Mutations in a nanobody designed against a Methylobacterium BrnT family toxin

The starting design is a nanobody (VHH) modelled against a BrnT family toxin from an unclassified Methylobacterium. All structures and outcomes here are computed predictions, untested by experiment. Residues are numbered sequentially along each chain.

Target sequence: MPPDGFEGDERKRVLNLEKHGIDFRDAIGVFDHPHLTVETIRNEEVRKVSLGKMDQCVIALVWTDRVGIIRVISARAARRDERQAYTARFGA

Starting nanobody: EVQLVESGGGLVQPGGSLRLSCAASDYTFSSYDMGWYRQAPGKGREFVAAISWSGSTNYADSVKGRFTISRDNSKNTVYLQMNSLRAEDTAVYYCAALSSRSVNFDYWGQGTQVTVSS

This is the structural model for those sequences.
């Protein structure tokens, strides 16, 4: 499903790239491919985690919905349980 | 509400081919990721193939090289071309319209039976 738009904090993008080696601008590409989205709660805020492949690896894109706009919070390698959820939906 | 209707199932010999179709009722079909899943008797439903709204595909390892998923947005239809069929491919095949935003918005068809037998 094509998103209506993306936004993200430029400082967070740079910090995420330094910490995880993943640029938000690249990570949003998971929405162009088969992916799995789940909800989680952090500090009483509903967040979404989209699991998809980037460069042969499953990544986790953490985001929130801001009036139909995807606001990216972080992008990181998927944990083992997240990779298992991805493969349950899409196979190994 | 999205309604999905599968067709094209049937009985085929090993090594044969079938083409499944899944017609969608919703004019926003081009915005969905679409998938094929299958369920053999006594087993859980398993992933077969998916195609994103942009045409990017993913396949289960067991079907790579034999099955091809495609979509025709002008006909609101997704296809599964199944070649080199094997007995292990016997299952009910389900079409799904997959939400990119929440698992709770998946829509499923009623299924079509594929039987691979001598």
């Amino acid at each position: 499903m094509p998103p209506d738009g993306f936004e993200g904090d430029e400082r967070k993008r740079v910090l995420n790239l330094e910490k995880h080696g993943i640029d938000f601008r690249d990570a949003i590409g998971v929405f162009d491919h088969p992916h799995l989205t789940v909800e989680t709660i952090r500090n009483e805020e509903v967040r979404k985690v989209s699991l998809g492949k980037m460069d042969q690896c499953v990544i986790a894109l953490v985001w929130t919905d801001r009036v139909g706009i995807i606001r990216v919070i972080s992008a990181r390698a998927a944990r083992r349980d997240e990779r298992q959820a991805y493969t349950a939906r899409f196979g190994a | 509400e999205v309604q999905l209707v599968e067709s094209g199932g049937g009985l085929v010999q090993p090594g044969g081919s079938l083409r499944l179709s899944c017609a969608a009722s919703d004019y926003t079909f081009s915005s969905y990721d679409m998938g094929w899943y299958r369920q053999a008797p006594g087993k859980g439903r398993e992933f077969v193939a998916a195609i994103s709204w942009s045409g990017s595909t993913n396949y289960a390892d067991s079907v790579k090289g034999r099955f091809t998923i495609s979509r025709d947005n002008s006909k609101n239809t997704v296809y599964l071309q199944m070649n080199s069929l094997r007995a292990e491919d016997t299952a009910v095949y389900y079409c799904a319209a997959l939400s990119s935003r929440s698992v709770n918005f998946d829509y499923w068809g009623q299924g079509t039976q594929v039987t691979v037998s001598s």

The nanobody's CDR2 lies along the target's Phe31 to Pro34, with its Trp53 also reaching the target's N-terminus. Its framework residues Tyr37 and Phe47, together with Leu98 and Asp106 of CDR3, meet the target helix carrying Arg89 and Phe90. Other CDR3 residues lie beside the target's His35 to Thr37, and Ser31 of CDR1 makes a backbone hydrogen bond with the target's Met1. Each mutant is compared with the parent, the best design so far.

Mutant 1. V103S changes a CDR3 valine that packs against the target's Leu36. The mutation is predicted to be damaging. No reliable pose emerges, but a small polar serine is plausibly a poor substitute for valine beside a leucine.

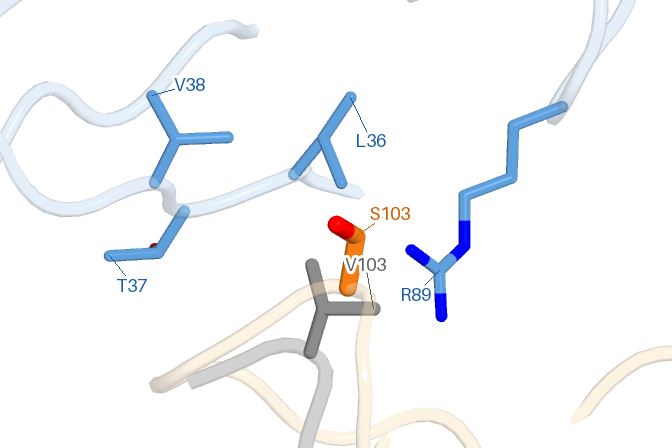
V103S near the target's Leu36, Thr37, Val38 and Arg89, with the old side chain gray, the new one orange and target residues blue. Dashes in these pictures mark polar contacts in a single prediction; the description keeps to bonds found in a majority of the models.

Mutant 2. W53Y/D106S alters two contacts. In CDR2, Trp53 rests on the target's Met1 and Pro2 and hydrogen bonds to its Phe31 backbone, while Asp106 of CDR3 forms a salt bridge with the target's Arg89. The pair is predicted to be damaging, and its placement is uncertain. Either the smaller ring or the lost charge could be responsible.

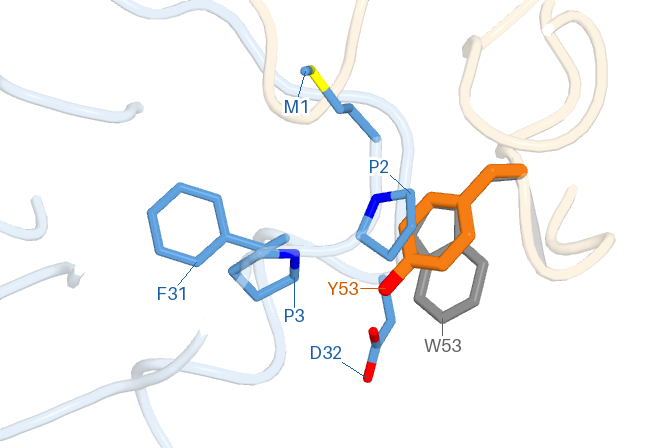
W53Y, overlaid on the parent's pose, near the target's Met1, Pro2, Phe31 and Asp32.

Mutant 3. D33G removes a CDR1 side chain that only grazes the target's Met1, His33, Pro34 and His35. The prediction is that this is damaging. The model finds no dependable pose, and such faint contacts explain little, though glycine may loosen the loop or leave a gap.

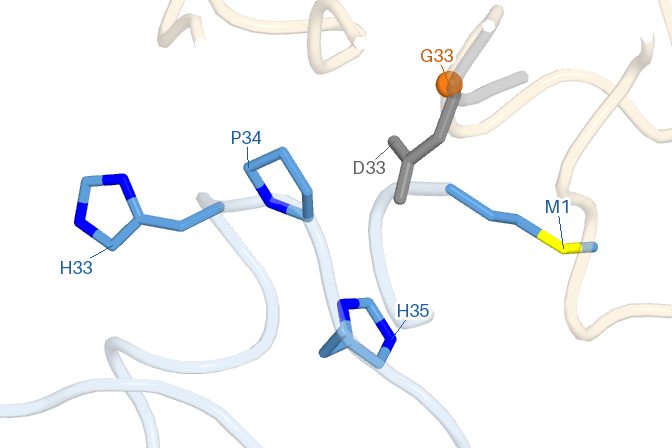
D33G, overlaid on the parent's pose, near the target's Met1, His33, Pro34 and His35.

Mutant 4. D106Y puts an aromatic ring in place of the CDR3 aspartate paired with the target's Arg89. This is predicted to be damaging. The complex is unresolved, but tyrosine cannot form the salt bridge, which suggests that the negative charge is useful here.

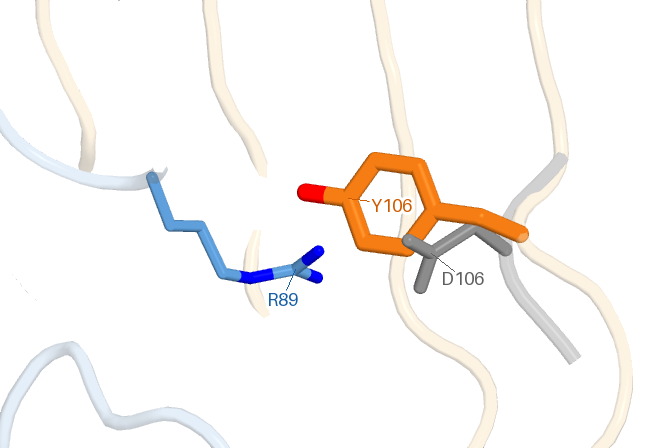
D106Y, overlaid on the parent's pose, beside the target's Arg89.

Mutant 5. L98F/S100D changes two CDR3 residues. Leu98 packs on the target's Arg89 and Phe90, and Ser100 lies against the target's Met1 and His35, with a backbone hydrogen bond to its Thr37. Together the mutations are predicted to be damaging. With no trustworthy pose, crowding by the ring cannot be separated from the cost of placing a charge in the interface.

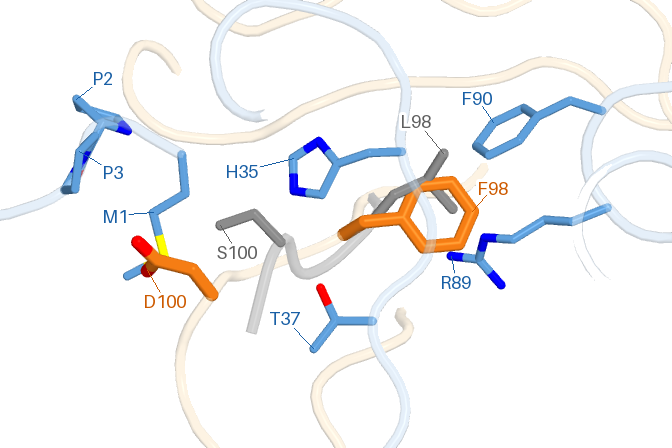
L98F/S100D, overlaid on the parent's pose, near the target's Met1, His35, Thr37, Arg89 and Phe90.

Mutant 6. S100L changes only the CDR3 serine beside the target's Met1, His35 and Thr37. Leucine is predicted to be damaging. The nanobody is not placed with confidence, and one possible reason is that the side chain is too bulky for this spot.

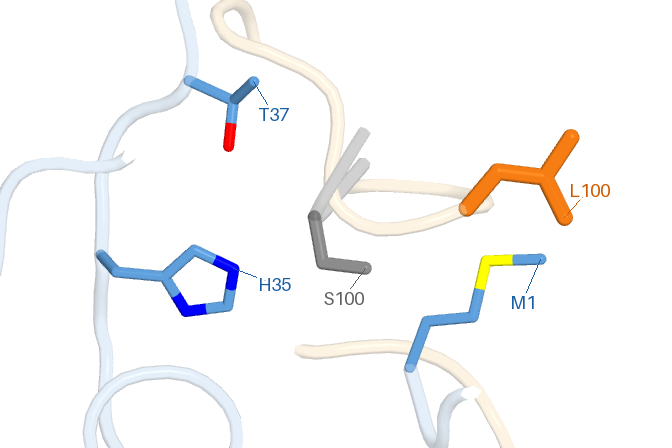
S100L, overlaid on the parent's pose, near the target's Met1, His35 and Thr37.

Mutant 7. W53Y, now alone, replaces the CDR2 tryptophan that spans the target's Met1, Pro2 and Phe31 backbone. It is predicted to be damaging, and the pose is uncertain. Tyrosine probably cannot match both the broad surface of the indole and the position of its hydrogen bond donor. This mutation could account for mutant 2, leaving the effect of D106S unknown.

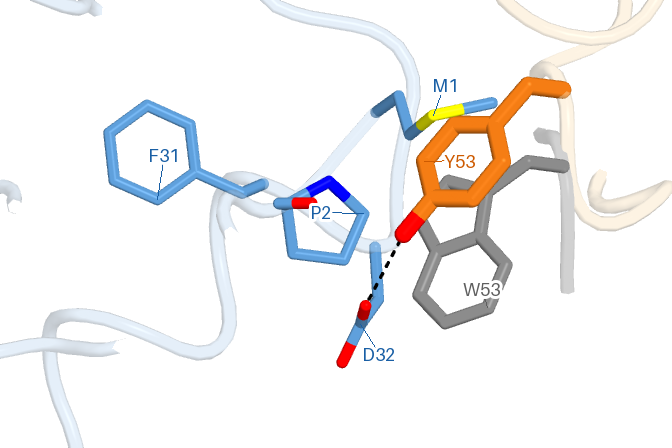
W53Y near the target's Met1, Pro2, Phe31 and Asp32.

Mutant 8. S100A takes the hydroxyl off the CDR3 serine that touches the target's Met1, His35 and Thr37. The change is predicted to be tolerated, with no real gain, so the parent stays. Alanine only brushes the target's His35 and Thr37, while the nanobody's Ser52 gains packing on the target's Pro34. Small size appears to matter more than the hydroxyl.

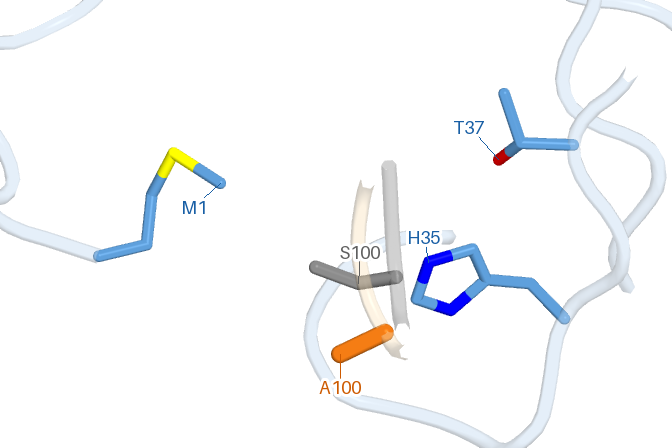
S100A near the target's Met1, His35 and Thr37.

Mutant 9. S100N/R101I changes the same serine and its CDR3 neighbor Arg101, which makes only glancing contact with the target's Met1, Pro3, Thr37, Lys48, Trp63 and Asp65. The pair is predicted to be tolerated and is not carried forward. Because the pose is unreliable, this is weak evidence that either residue fits.

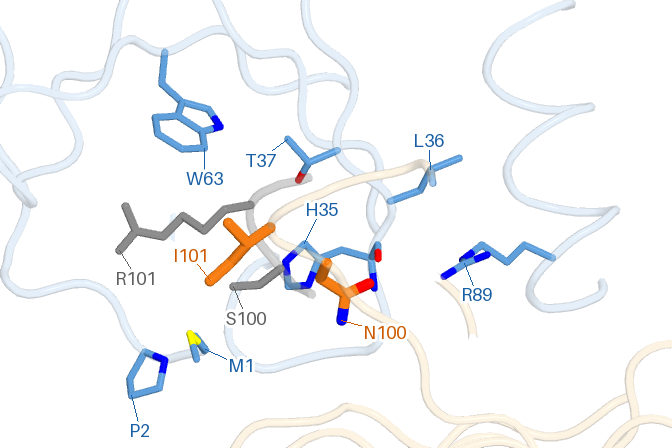
S100N/R101I near the target's Met1, Pro2, His35, Thr37 and Trp63.

Mutant 10. D33Q swaps the CDR1 aspartate, in faint contact with the target's Met1 and His33 to His35, for a longer, neutral residue. It is predicted to be strongly advantageous and becomes the parent. Gln33 packs on the target's His35 and hydrogen bonds to its backbone, and the nanobody's Arg101 gains packing on the target's Pro3. Glutamine's reach and its ability to donate a hydrogen bond probably explain the gain, since simply removing the charge with glycine is damaging.

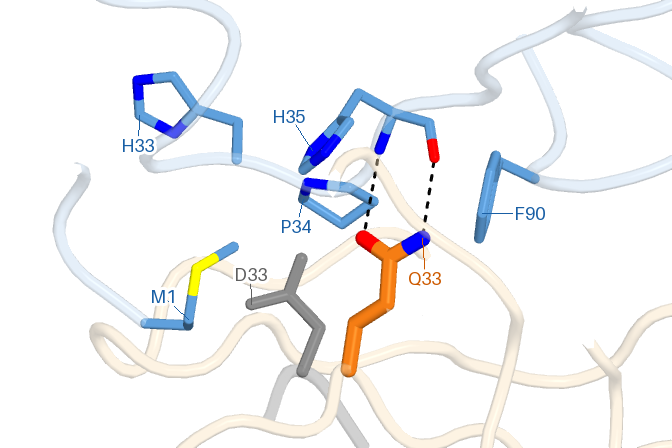
D33Q near the target's Met1, His33, Pro34, His35 and Phe90.

Mutant 11. S56W/L98D replaces a CDR2 serine that packs on and hydrogen bonds to the target's His33, and the CDR3 leucine on the target's Arg89 and Phe90. The combination is predicted to be damaging. Trp56 still packs on the target's His33 but makes no hydrogen bond. Asp98 gains a salt bridge with the target's Arg89, as the nanobody's Tyr37 adds contacts there, but gives up the target's Phe90. Lost nonpolar packing may outweigh the new charge pair, though neither mutation is isolated.

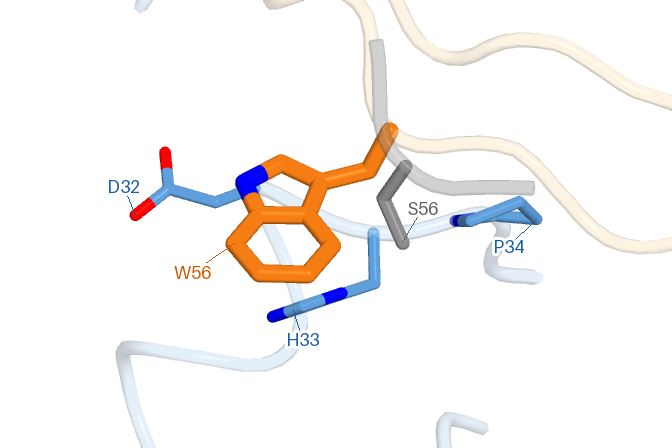
S56W near the target's Asp32, His33 and Pro34.

Mutant 12. R101Y changes a CDR3 arginine that, in this parent, packs on the target's Met1, Pro3, Phe31, Trp63 and Ile70 and hydrogen bonds with its Pro2 and His35. The mutation is predicted to be tolerated, and the parent is unchanged. Tyr101 packs only on the target's Thr37. New hydrogen bonds from the nanobody's Ser56, Ser99 and Ser100 may make up for the lost contacts.

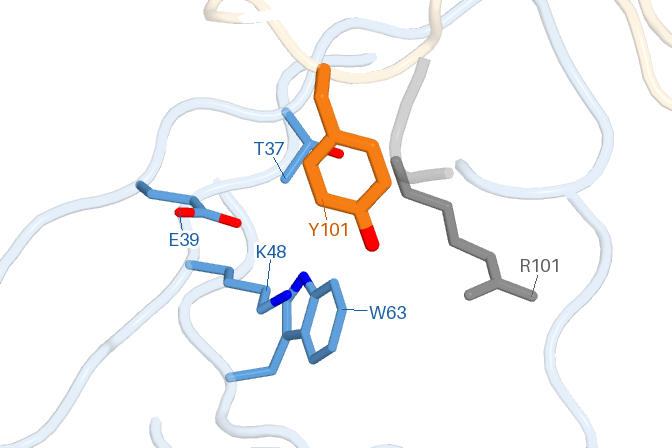
R101Y, with the parent overlaid on the mutant's pose, near the target's Thr37, Glu39, Lys48 and Trp63.

Mutant 13. Q33Y/W53S replaces the CDR1 glutamine on the target's His35 and the CDR2 tryptophan, which now touches the target's Met1, Pro2, Phe31 and Asp32. The result is predicted to be severely damaging, and no credible pose remains. Two likely anchors are removed at once, so the loss cannot be divided between them.

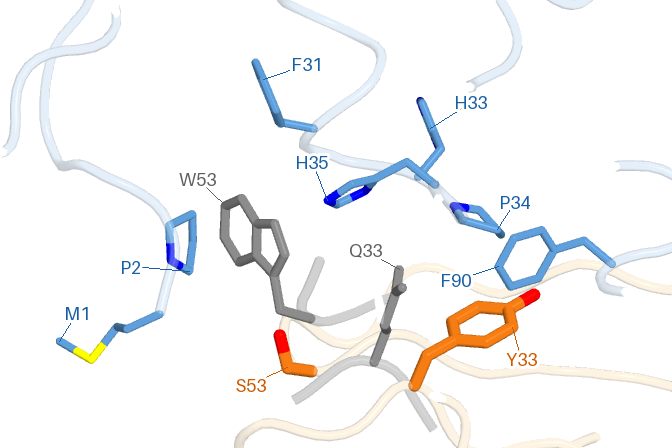
Q33Y/W53S near the target's Met1, Pro2, Phe31, His35 and Phe90.

Mutant 14. S56M/S99A replaces two serines that hydrogen bond to the target, Ser56 of CDR2 with its His33 and Ser99 of CDR3 with its Arg89. This pair is predicted to be advantageous and becomes the parent. Met56 packs on the target's His33, while Ala99 makes little contact with the target's His35 and Arg89. Neither hydrogen bond seems essential. A flexible methionine may cover the histidine well, but the gain could come from either mutation.

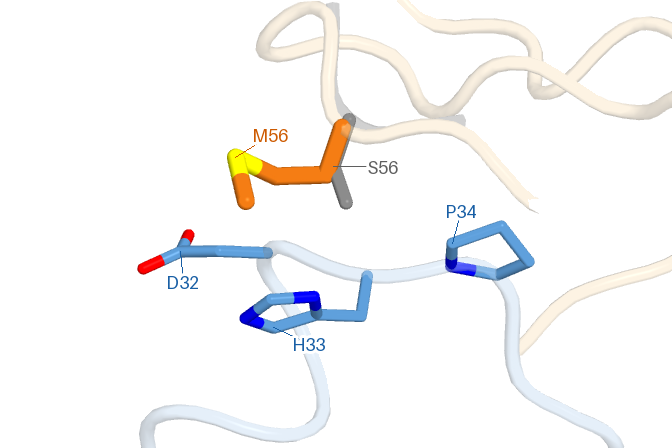
S56M near the target's Asp32, His33 and Pro34.

Mutant 15. A50L/N58H enlarges two CDR2 residues. Ala50 packs on the target's Pro34 and Phe90, and Asn58 touches that proline while hydrogen bonding to the target's Tyr86 and Phe90 backbone. The double mutation is predicted to be very damaging. Without a settled pose the cause is open, but leucine may overfill a tight space and histidine may not reproduce the asparagine's bonds.

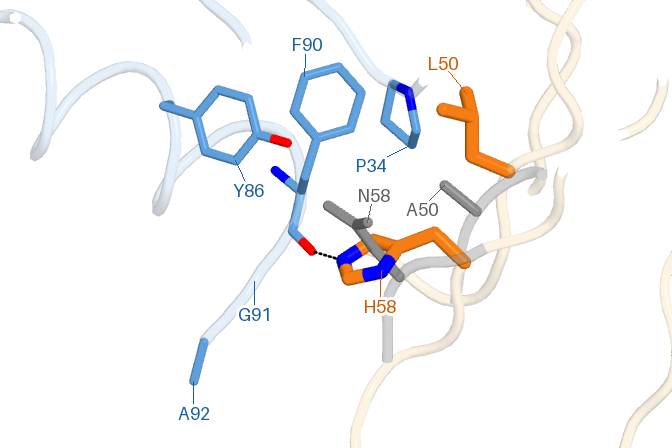
A50L/N58H near the target's Pro34, Tyr86, Phe90 and Gly91.

Mutant 16. S100I puts a branched hydrophobic residue in place of the CDR3 serine packed on the target's His35. It is predicted to be strongly damaging. Ile100 reaches the target's Met1 and Pro2 and makes a backbone hydrogen bond to its His35. However, the nanobody's Arg101 loses its bond to the target's Pro2 and its packing on the target's Phe31, and the nanobody's Trp53 leaves the target's Asp32. The added bulk seems to displace its neighbors.

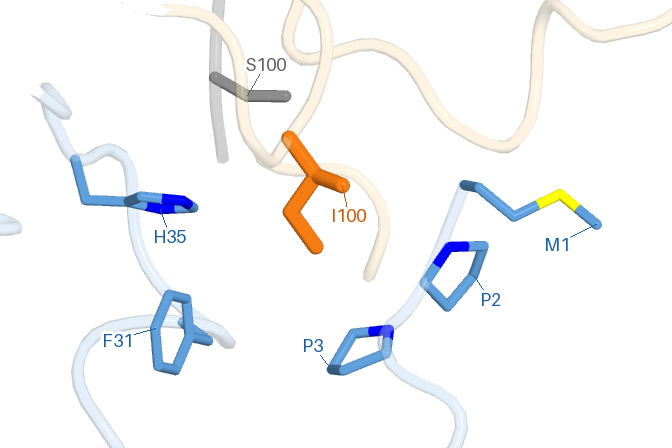
S100I near the target's Met1, Pro2, Pro3, Phe31 and His35.

Mutant 17. S100R gives the same serine position, against the target's His35, a long charged side chain. The model predicts this to be damaging. Arg100 makes only a backbone hydrogen bond to that histidine. The nanobody's Val103 gains packing on the target's Glu39, but its Ser31 loses the target's Met1 and its Trp53 loses the target's Asp32. A large residue here again appears to disturb nearby contacts.

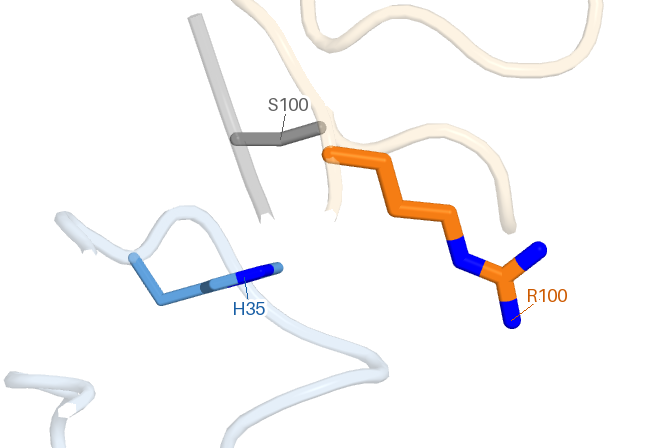
S100R beside the target's His35.

Mutant 18. R101Y is made again, on the parent carrying S56M/S99A. Here Arg101 packs on the target's Pro3, Phe31, Trp63 and Ile70 and hydrogen bonds with its Met1, Pro2, His35 and Thr37. The mutation is predicted to be advantageous and is carried forward. Tyr101 keeps all these contacts except the Thr37 bond and adds packing on the target's Met1, Pro2 and His35. The nanobody's Gln33 and Trp53 also gain contacts with that histidine. The ring probably suits this largely nonpolar pocket, which it does not occupy in mutant 12, so the benefit seems to depend on the surrounding residues.

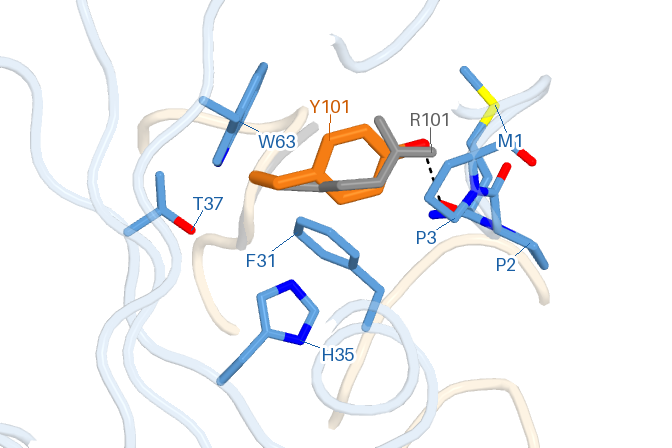
R101Y near the target's Met1, Pro2, Pro3, Phe31, His35 and Trp63.

Mutant 19. W53K/Y101R replaces two aromatics with positive residues. Trp53 of CDR2 and Tyr101 of CDR3 both touch the target's Met1, Pro2, Phe31 and His35, and the tyrosine extends to its Pro3, Trp63 and Ile70. The pair is predicted to be damaging. Lys53 makes no lasting contact, while Arg101 keeps the target's Phe31, Trp63 and Ile70 but loses its N-terminus. The nanobody's Ser31 also lets go of the target's Met1, suggesting that the rings help hold that segment in place.

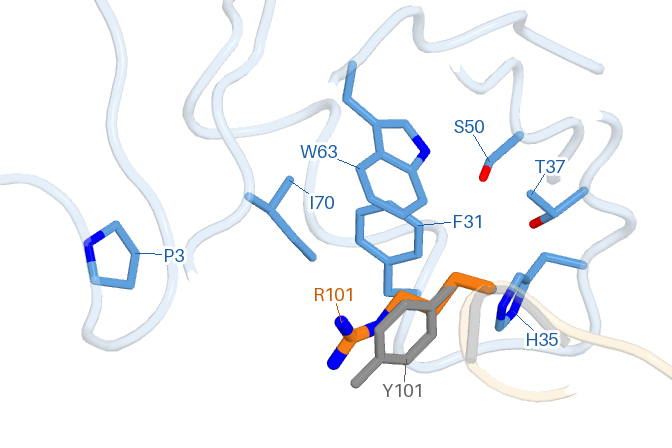
Y101R near the target's Pro3, Phe31, His35, Thr37, Trp63 and Ile70.

The best design overall is mutant 18, which carries D33Q/S56M/S99A/R101Y. It is predicted to be far better than the starting design, and its interface is modelled with confidence.

Final nanobody: EVQLVESGGGLVQPGGSLRLSCAASDYTFSSYQMGWYRQAPGKGREFVAAISWSGMTNYADSVKGRFTISRDNSKNTVYLQMNSLRAEDTAVYYCAALASYSVNFDYWGQGTQVTVSS

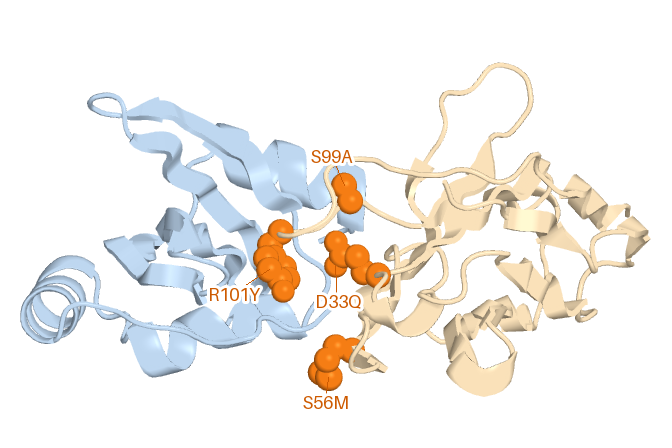
The final complex, with the target pale blue, the nanobody pale orange and the side chains that differ from the start as orange spheres.

The predictions favor a binder that surrounds the target's His35 and holds its N-terminus. At nanobody position 33 they favor glutamine, a neutral donor long enough to reach the His35 backbone. They favor tryptophan at 53, over the target's Met1 and Pro2, and tyrosine at 101, provided it can enter the pocket lined by the target's Pro3, Phe31, Trp63 and Ile70. The nanobody's Ser52 and Ser54 bond to the target's Asp32 backbone, and methionine at 56 covers the target's His33, although its benefit is seen only together with alanine at 99.

On the target's Arg89 and Phe90, the predictions favor keeping the nanobody's Asp106 for the salt bridge, Leu98 and Ala50 for nonpolar packing, and Asn58 for hydrogen bonds. The evidence for the last three comes from double mutants, and the framework contacts from Tyr37 and Phe47 are untested. Position 100 is best kept small, as serine or alanine. The changes to avoid are leucine, isoleucine or arginine at 100, glycine at 33, serine at 103, tyrosine at 106 and the loss of tryptophan at 53.